# Side chains at a nanobody–glyoxalase interface

The target was a glyoxalase from Actinomycetes, possibly one domain of it: MDMKLELVAVPVSDVDRAKEFYVKVGFNADHDKVVTDDLRFVQLTPPGSACSICIGTGLTQMKPGSIEGLQMVIADADEAHADLKARGIEVSDVDDQPWGRFVYFSDPDGNRWSLQELPDWSTGAGGDGTNPYVADDKA

The starting binder was a 117-residue nanobody: DVQLVESGGGVVQPGGSLRLSCVASGYSFRYLNMGWYRQAPGKEREKVAHIFMGGTTDYADSAKGRFTISRDESKNTVYLQMNSLRPEDTAAYYCRAISLDDLEEYWGQGTLVTVSS

Here is the predicted structure of the unmutated complex.
């Protein structure tokens, strides 16, 4: 059974402020509709992603700013850092880890994002099939 | 194109229970929000309970602790279990859905609940 993550609700306290932030980061605002006086649906899609987020009113009971671990892959962490900084986004320094290079930021409510540049094994893993984080019992 | 059909209304004595059902029909229905509203004579329609697409729920203060909203995904049905009914719960109860597929609001025709001795 194939599964694809399609939509994630992100809890925010001020929909216009959050929309402006995500557009500034580079998300496409695919939809913005006030459906009723108690429900507004805004769909935002990262460039190149099939998965979207939604923000709004009447979508969730989660506390605004409560999500951790929203993660996207990017090609180059240094370029992403420079680009987001040039856009006026408050971003972390590049964080080097064995499983990738990371840039972190938060939206205005505190929902936390990471951008991951995959490590070199992702480009060479098909060559010999080894991944340093997967146990290999070929002895 | 979504159609909502309520059932389960009726006349009960104070302290009694009723279970309302709302069957959604149509092709592949996804929702942002489903719920129950009620309207007593001479009053504005008011929220009773919501169930969100993630499965969490929200209740009006007047319903909290007495009413339970739930959904059976396999039957495309939303329920409202109403316990400890009071005369002030007398109203027409309406099912409402907001579709993720077309971002439109849909209402059922309503089912009457009368709580009287």
């Amino acid at each position: 059974m194939d599964m694809k993550l399609e939509l994630v609700a992100v809890p925010v306290s001020d929909v216009d402020r959050a929309k402006e932030f995500y557009v500034k980061v580079g998300f496409n605002a695919d939809h913005d509709k006030v459906v009723t006086d108690d429900l507004r649906f805004v769909q935002l899609t990262p460039p190149g992603s099939a998965c979207s987020i939604c923000i709004g009113t009447g979508l969730t009971q989660m506390k605004p700013g409560s999500i951790e671990g929203l993660q996207m892959v990017i090609a180059d962490a240094d370029e992403a850092h420079a680009d987001l900084k040039a856009r006026g986004i408050e971003v972390s320094d590049v964080d080097d880890q064995p499983w990738g290079r990371f840039v972190y930021f938060s939206d205005p409510d505190g929902n936390r994002w990471s951008l991951q540049e995959l490590p070199d094994w992702s480009t060479g893993a098909g060559g010999d099939g080894t991944n340093p984080y997967v146990a290999d019992d070929k002895a | 194109d979504v159609q909502l059909v309520e059932s389960g209304g009726g006349v009960v004595q104070p302290g009694g229970s009723l279970r309302l059902s709302c069957v959604a029909s149509g092709y592949s229905f996804r929702y942002l929000n489903m719920g129950w509203y009620r309207q007593a004579p001479g009053k504005e329609r008011e929220k009773v309970a919501h169930i969100f697409m993630g499965g969490t729920t929200d209740y009006a203060d007047s319903a909290k602790g007495r009413f339970t909203i739930s959904r059976d995904e396999s039957k495309n049905t939303v329920y409202l279990q109403m316990n400890s009914l009071r005369p002030e719960d007398t109203a027409a109860y309406y099912c409402r859905a907001i579709s993720l597929d077309d971002l439109e609001e849909y209402w059922g025709q309503g089912t009457l609940v009368t709580v009287s001795s």

Residues are numbered sequentially along each chain, not by an antibody scheme. All structures and binding effects described here were predicted by computation, and none was measured.

The site combined β-strands with neighbouring loops. The binder's CDR1 sat on a hydrophobic patch formed by the target's Leu39, Phe41 and Leu59. CDR2 covered the target loop from Gly58 to Gln61, and CDR3 lay across the strands, reaching target Leu7 and Lys33. Each step altered the best design so far and was compared with it.

## The hydrophobic patch and the adjoining loop

Step 1 changed binder Leu32 to Arg and Thr56 to Ile. In CDR1, Leu32 had rested on target Leu39, Phe41 and Leu59, while Thr56 in CDR2 only grazed target Gln61. With both in place, the binder was predicted to bind far worse. No reliable pose emerged. Burying a charge among hydrophobic side chains is a plausible cause, though the substitutions were not separated.

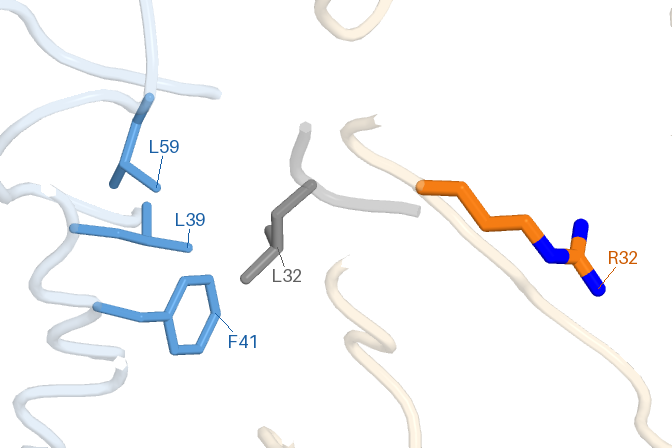
Leu32 to Arg beside target Leu39, Phe41 and Leu59, with the old side chain gray, the new one orange and target residues blue. The close-ups each come from a single predicted structure, whose polar contacts are dashed; only those that persist from model to model count as bonds in the text.

Step 2 changed binder Leu32 to Met and Ile98 to Phe. Ile98, in CDR3, had lain against target Val35 and Leu39, next to the patch under Leu32. On this prediction, the pair would make binding much weaker. The binder could not be placed with confidence. Both replacements were hydrophobic, suggesting that shape mattered at one or both positions.

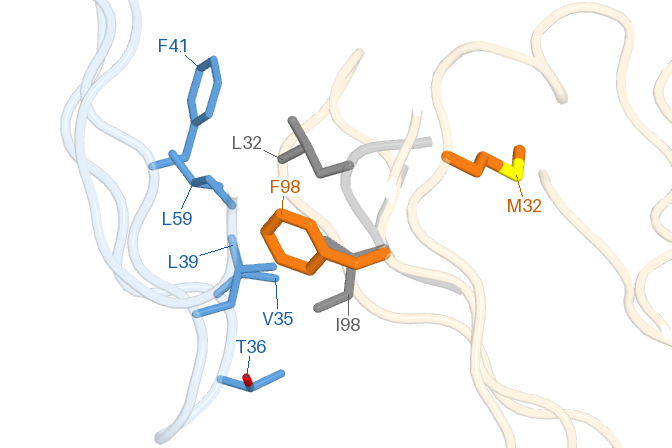
Leu32 to Met and Ile98 to Phe, overlaid on the earlier pose, near target Val35, Leu39, Phe41 and Leu59.

Step 3 changed binder Phe52 to Leu and Leu100 to Gln. Phe52, in CDR2, had covered target Gly58 through Gln61, and Leu100, in CDR3, had touched target Leu7 and Phe41. Once these were introduced, the modelled interaction weakened sharply. Its geometry was uncertain, but losing a ring or shrinking a nonpolar contact could have been responsible.

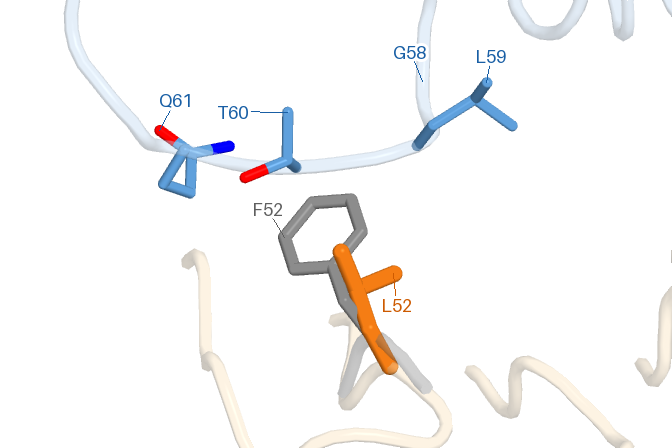
Phe52 to Leu, overlaid on the earlier pose, beside target Gly58 through Gln61.

Step 4 changed only binder Leu32 to Tyr, again over target Leu39, Phe41 and Leu59. The sequence containing it was expected to bind much more loosely. It had no dependable pose. This isolated substitution suggested that the patch suited leucine's compact, nonpolar shape better than a large ring with a hydroxyl.

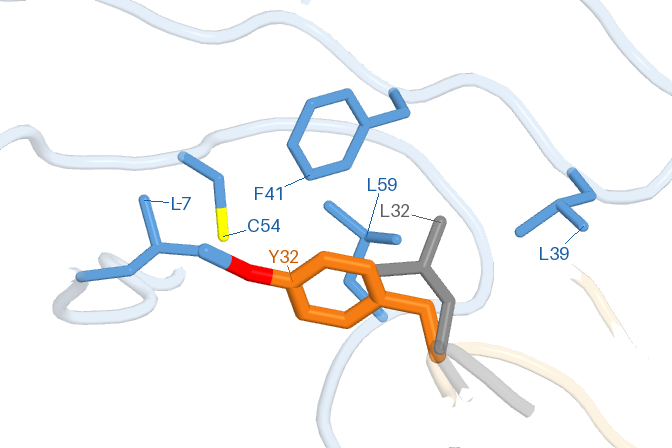
Leu32 to Tyr among target Leu7, Leu39, Phe41, Cys54 and Leu59.

Step 5 changed binder Phe52 to Ala and Asp58 to Thr. Both CDR2 residues had touched target Gln61, with Phe52 also covering the preceding loop residues. The pair was predicted to be strongly affinity-reducing. No convincing complex resulted. Alanine probably left much of the loop uncovered, although the threonine may have contributed.

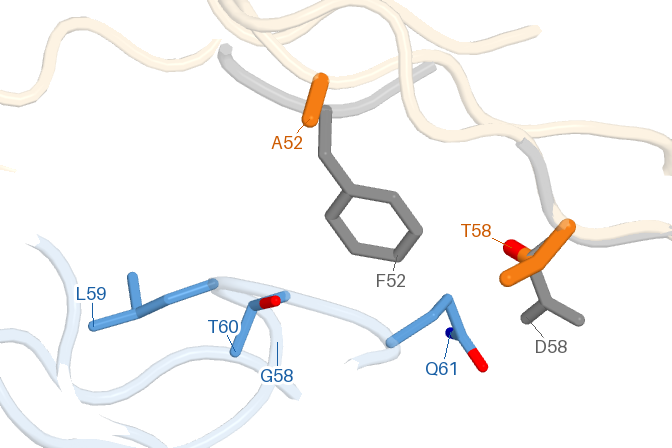
Phe52 to Ala and Asp58 to Thr, overlaid on the earlier pose, beside target Gly58 through Gln61.

## The edges of the patch

Step 6 changed binder Asn33 to Arg and Leu100 to Tyr. Asn33, in CDR1, had touched target Leu39 and hydrogen-bonded to the backbone of target Gly58, while Leu100 lay on target Leu7 and Phe41. Once both were made, the predicted interaction was strengthened.

Arg33 kept the Leu39 contact and exchanged the backbone bond for a salt bridge with target Asp38. Tyr100 retained leucine's contacts and added a hydrogen bond to target Glu6, and binder Arg96 now touched target Thr36. Each new side chain seemed to combine nonpolar packing with a polar tip that reached an acid, though neither could be credited alone. Both were carried forward.

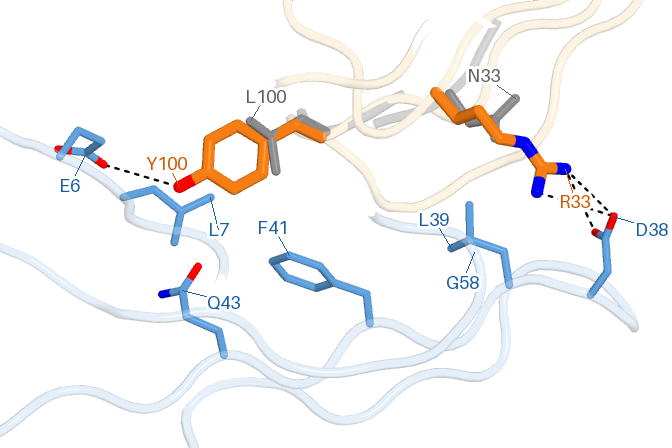
Asn33 to Arg and Leu100 to Tyr near target Glu6, Leu7, Asp38, Leu39 and Phe41.

Step 7 changed binder Glu105 to Asp, shortening a CDR3 side chain that had leaned on target Thr36. With it in place, the binder was predicted to bind better. Asp105 only brushed target Val35 and Thr36, and contacts from binder Phe52 to target Thr60 and from binder Arg96 to target Thr36 disappeared. These changes did not explain the gain. Asp105 was kept.

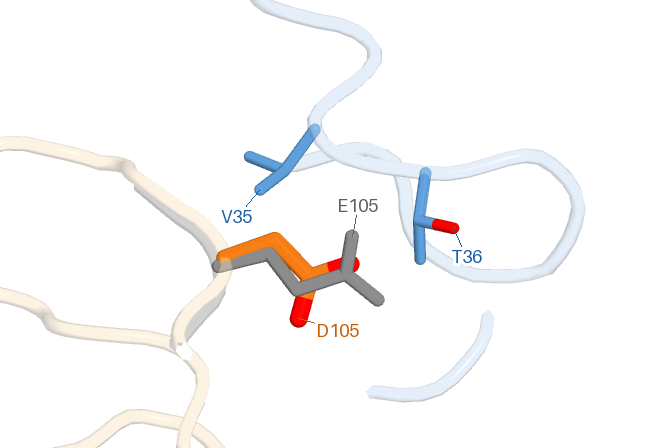
Glu105 to Asp beside target Val35 and Thr36.

Step 8 changed binder Leu32 to Glu and Phe52 to Ile. Leu32 now lay on target Phe41 and Leu59, and Phe52 on target Gly58, Leu59 and Gln61. On this prediction, the pair would make binding far weaker. No trustworthy pose was found. A carboxylate on the hydrophobic patch was probably costly, as the loss of the flat ring may have been.

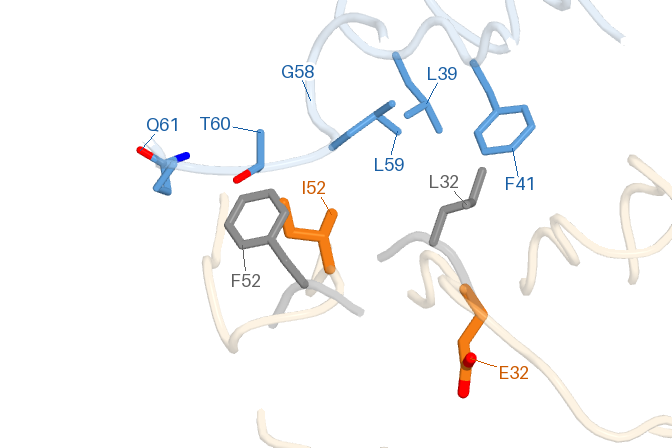
Leu32 to Glu and Phe52 to Ile near target Leu39, Phe41 and Gly58 through Gln61.

Step 9 changed binder Phe52 to Tyr and Asp105 to Arg. The former had covered the target's Leu59 loop, and the latter had skimmed target Val35 and Thr36. Once these were introduced, the computed interaction weakened greatly. With the pose unresolved, the added hydroxyl and the charge reversal both remained possible causes.

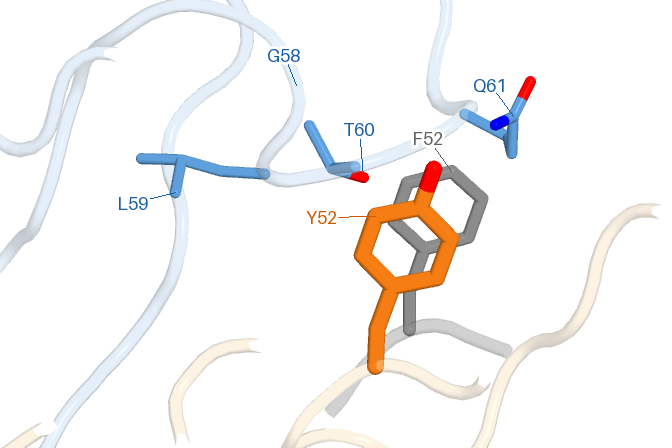
Phe52 to Tyr beside target Gly58 through Gln61.

## The strand surface around target Leu7 and Phe41

Step 10 changed binder Phe29 to Ser and Tyr100 to Arg. Phe29, in CDR1, had no consistent target contact. Tyr100 lay on target Leu7 and Phe41, its hydrogen bond now going to target Gln43. The sequence containing both was predicted to bind more tightly.

Arg100 preserved those contacts and added a salt bridge with target Glu6, while Ser29 stayed out of the interface. Arginine's hydrocarbon stem and charged end plausibly suited a nonpolar surface bordered by an acid, although an indirect effect of Ser29 could not be excluded. Both were carried forward.

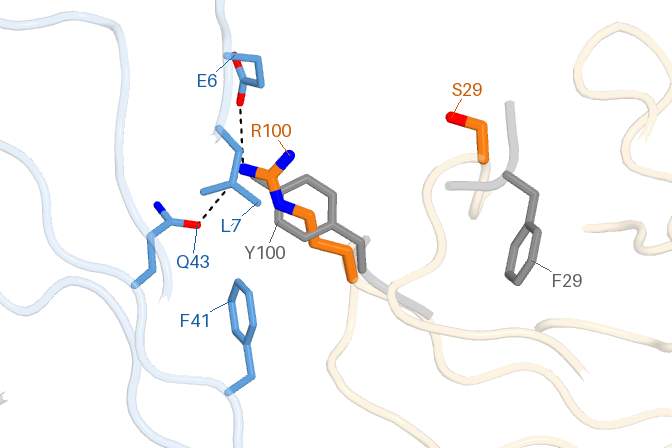
Tyr100 to Arg and Phe29 to Ser, with target Glu6, Leu7, Phe41 and Gln43.

Step 11 changed binder Arg33 to Gly and Arg100 to Met. The arginines had formed salt bridges with target Asp38 and Glu6, respectively. The pair was predicted to be severely affinity-reducing. The binder had no well-defined placement, plausibly because neither replacement could pair with an acid and glycine also gave up side-chain packing.

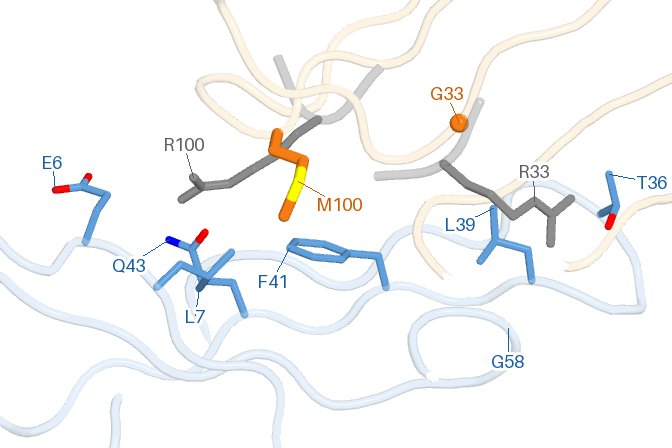
Arg33 to Gly and Arg100 to Met near target Glu6, Leu7, Leu39 and Phe41.

Step 12 changed binder Arg100 to His and Asp102 to Phe. Arg100 had engaged target Glu6, Leu7, Phe41 and Gln43, whereas Asp102, also in CDR3, just reached target Lys33. Once both were made, the modelled interaction was badly undermined. No reliable pose remained. Histidine, shorter and mostly neutral, may have fallen short of Glu6, and phenylalanine removed a negative charge near the lysine.

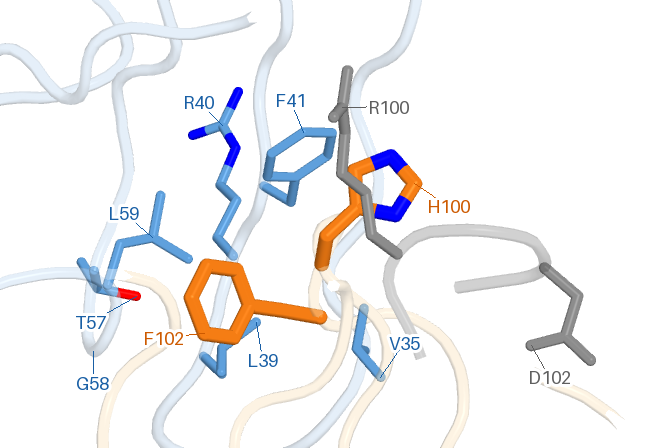
Arg100 to His and Asp102 to Phe, overlaid on the earlier pose, with target Val35, Leu39, Phe41 and Leu59.

## The target strand and loop from His31 to Phe41

Step 13 changed binder Leu32 to Asp and Arg96 to Ser. Leu32 had touched target Phe41 and Leu59, and Arg96, in CDR3, by now hydrogen-bonded to target Thr36. With these in place, the binder was predicted to bind much worse. Its position was uncertain. Aspartate probably suited the hydrophobic patch poorly, and serine may have been too short to reach Thr36.

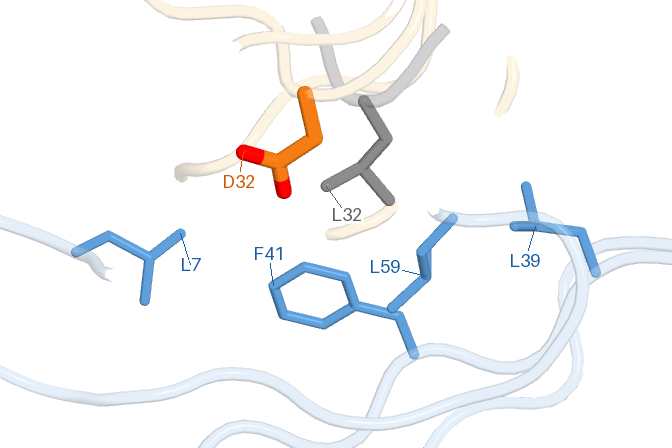
Leu32 to Asp among target Leu7, Leu39, Phe41 and Leu59.

Step 14 changed binder Arg33 to Trp. The arginine had paired with target Asp38 and lain against target Leu39. On this prediction, the substitution would make binding far weaker.

The binder shifted. Trp33 touched target Val35, Leu39, Arg40, Phe41 and Leu59 and hydrogen-bonded to the Gly58 backbone, while binder Lys47 took over the Asp38 salt bridge. However, binder Leu32, Phe52 and Arg96 lost their respective contacts with target Leu59, Gln61 and Thr36. The large ring apparently gained its packing at its neighbours' expense.

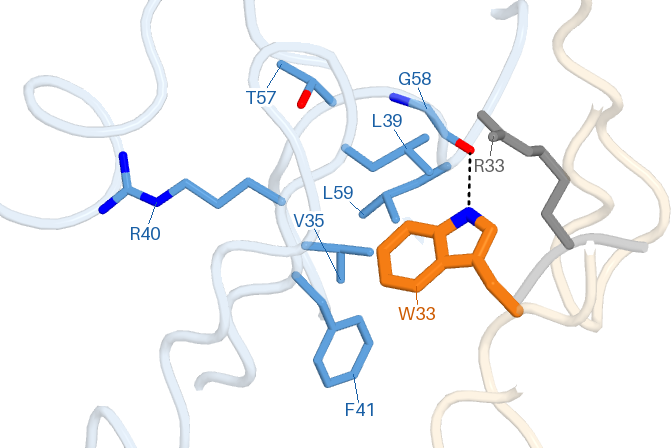
Arg33 to Trp near target Val35, Leu39, Arg40, Phe41, Gly58 and Leu59.

Step 15 changed binder Arg33 to Leu and Asp58 to Leu, replacing the partners of target Asp38 and Gln61. Once these were introduced, the predicted interaction weakened markedly. The pose moved, putting Leu33 on target Val35 and Leu39, Leu58 on target Asp38, and binder Ile98 on target Lys33. The same three neighbouring contacts were lost as with tryptophan, suggesting that Arg33's salt bridge had helped orient the binder.

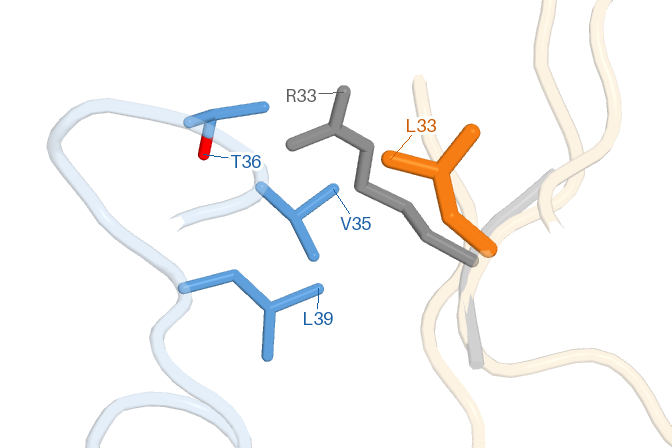
Arg33 to Leu, with the old binder overlaid on the new pose, near target Val35, Thr36 and Leu39.

Step 16 changed binder Leu103 to Ile and Glu104 to Asp, both in CDR3. Leu103 had touched target His31, Lys33 and Phe41, with a backbone hydrogen bond to Lys33, and Glu104 had formed a salt bridge with that lysine. The sequence containing both was expected to bind about as tightly as the best design so far.

Ile103 kept leucine's contacts, but Asp104 only grazed target Lys33 and Val35. Binder Arg96 traded its hydrogen bond to target Thr36 for packing, and binder Asp105 settled against the same residue. The salt bridge thus seemed dispensable here. Neither substitution was kept.

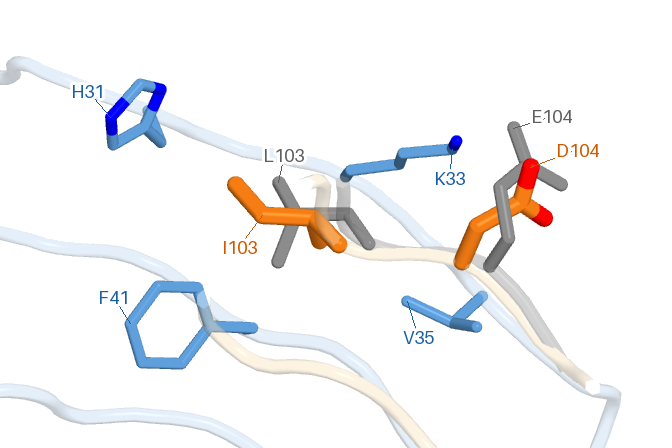
Leu103 to Ile and Glu104 to Asp near target His31, Lys33, Val35 and Phe41.

Step 17 changed binder Leu103 to Ile alone, over target His31, Lys33 and Phe41. The substitution was predicted to be roughly affinity-neutral. Its contacts persisted, and binder Arg96 gained packing against target Thr36. A similarly sized hydrophobic residue probably sufficed because the hydrogen bond came from the backbone. Leu103 was retained.

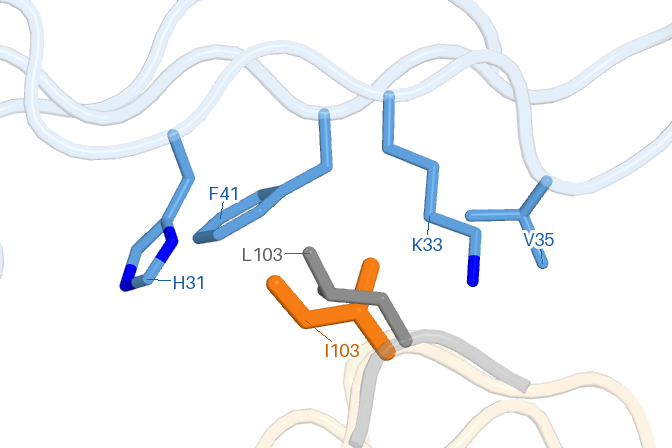
Leu103 to Ile near target His31, Lys33, Val35 and Phe41.

Step 18 changed binder Arg33 to Tyr, at the contact with target Asp38 and Leu39. Once it was made, the computed interaction was greatly undermined. In a shifted pose, Tyr33 lay on target Val35 and Leu39, and binder Arg96 bonded to the Val35 backbone instead of Thr36. Binder Leu32 and Phe52 again left target Leu59 and Gln61. Nonpolar packing apparently could not replace arginine's reach to Asp38.

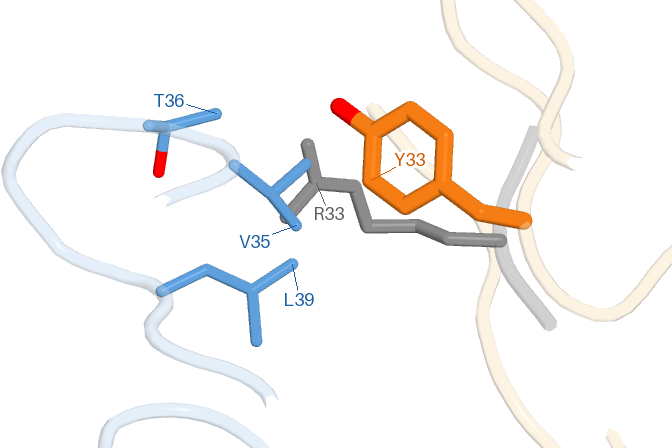
Arg33 to Tyr, with the old binder overlaid on the new pose, near target Val35, Thr36 and Leu39.

## The interface as a whole

The best design overall came from step 10 and carried Phe29 to Ser, Asn33 to Arg, Leu100 to Arg and Glu105 to Asp. It was predicted to bind far better than the starting nanobody, with moderate confidence in the modelled interface.

Its sequence was: DVQLVESGGGVVQPGGSLRLSCVASGYSSRYLRMGWYRQAPGKEREKVAHIFMGGTTDYADSAKGRFTISRDESKNTVYLQMNSLRPEDTAAYYCRAISRDDLEDYWGQGTLVTVSS

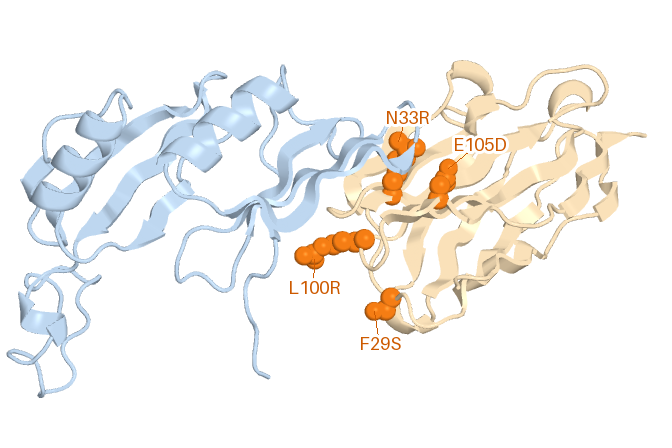
The whole final complex, with the target pale blue, the binder pale orange and side chains that differ from the start as orange spheres.

The predictions favored a close-fitting hydrophobic centre flanked by positive charges. At the centre, binder Leu32 covered target Phe41 and Leu59, Phe52 covered target Leu59 and Gln61, and Ile98 lay on target Val35 and Leu39. Every variant replacing one of these fared far worse, although only Leu32 to Tyr was tested alone. Binder Met53 added packing on target Leu7.

On the flanks, the predictions favored arginine at binder positions 33 and 100, where it could lie along nonpolar residues and reach target Asp38 and Glu6, respectively. Binder Arg30 also paired with Glu6, and Arg96 hydrogen-bonded to target Thr36. Position 103 accepted leucine or isoleucine, position 104 tolerated a shorter acid, and position 105 did better with aspartate than glutamate.

The predictions argued against charge or extra bulk at binder position 32, against giving up Phe52, and against exchanging Arg33 for a hydrophobic or aromatic residue that drew the binder out of position.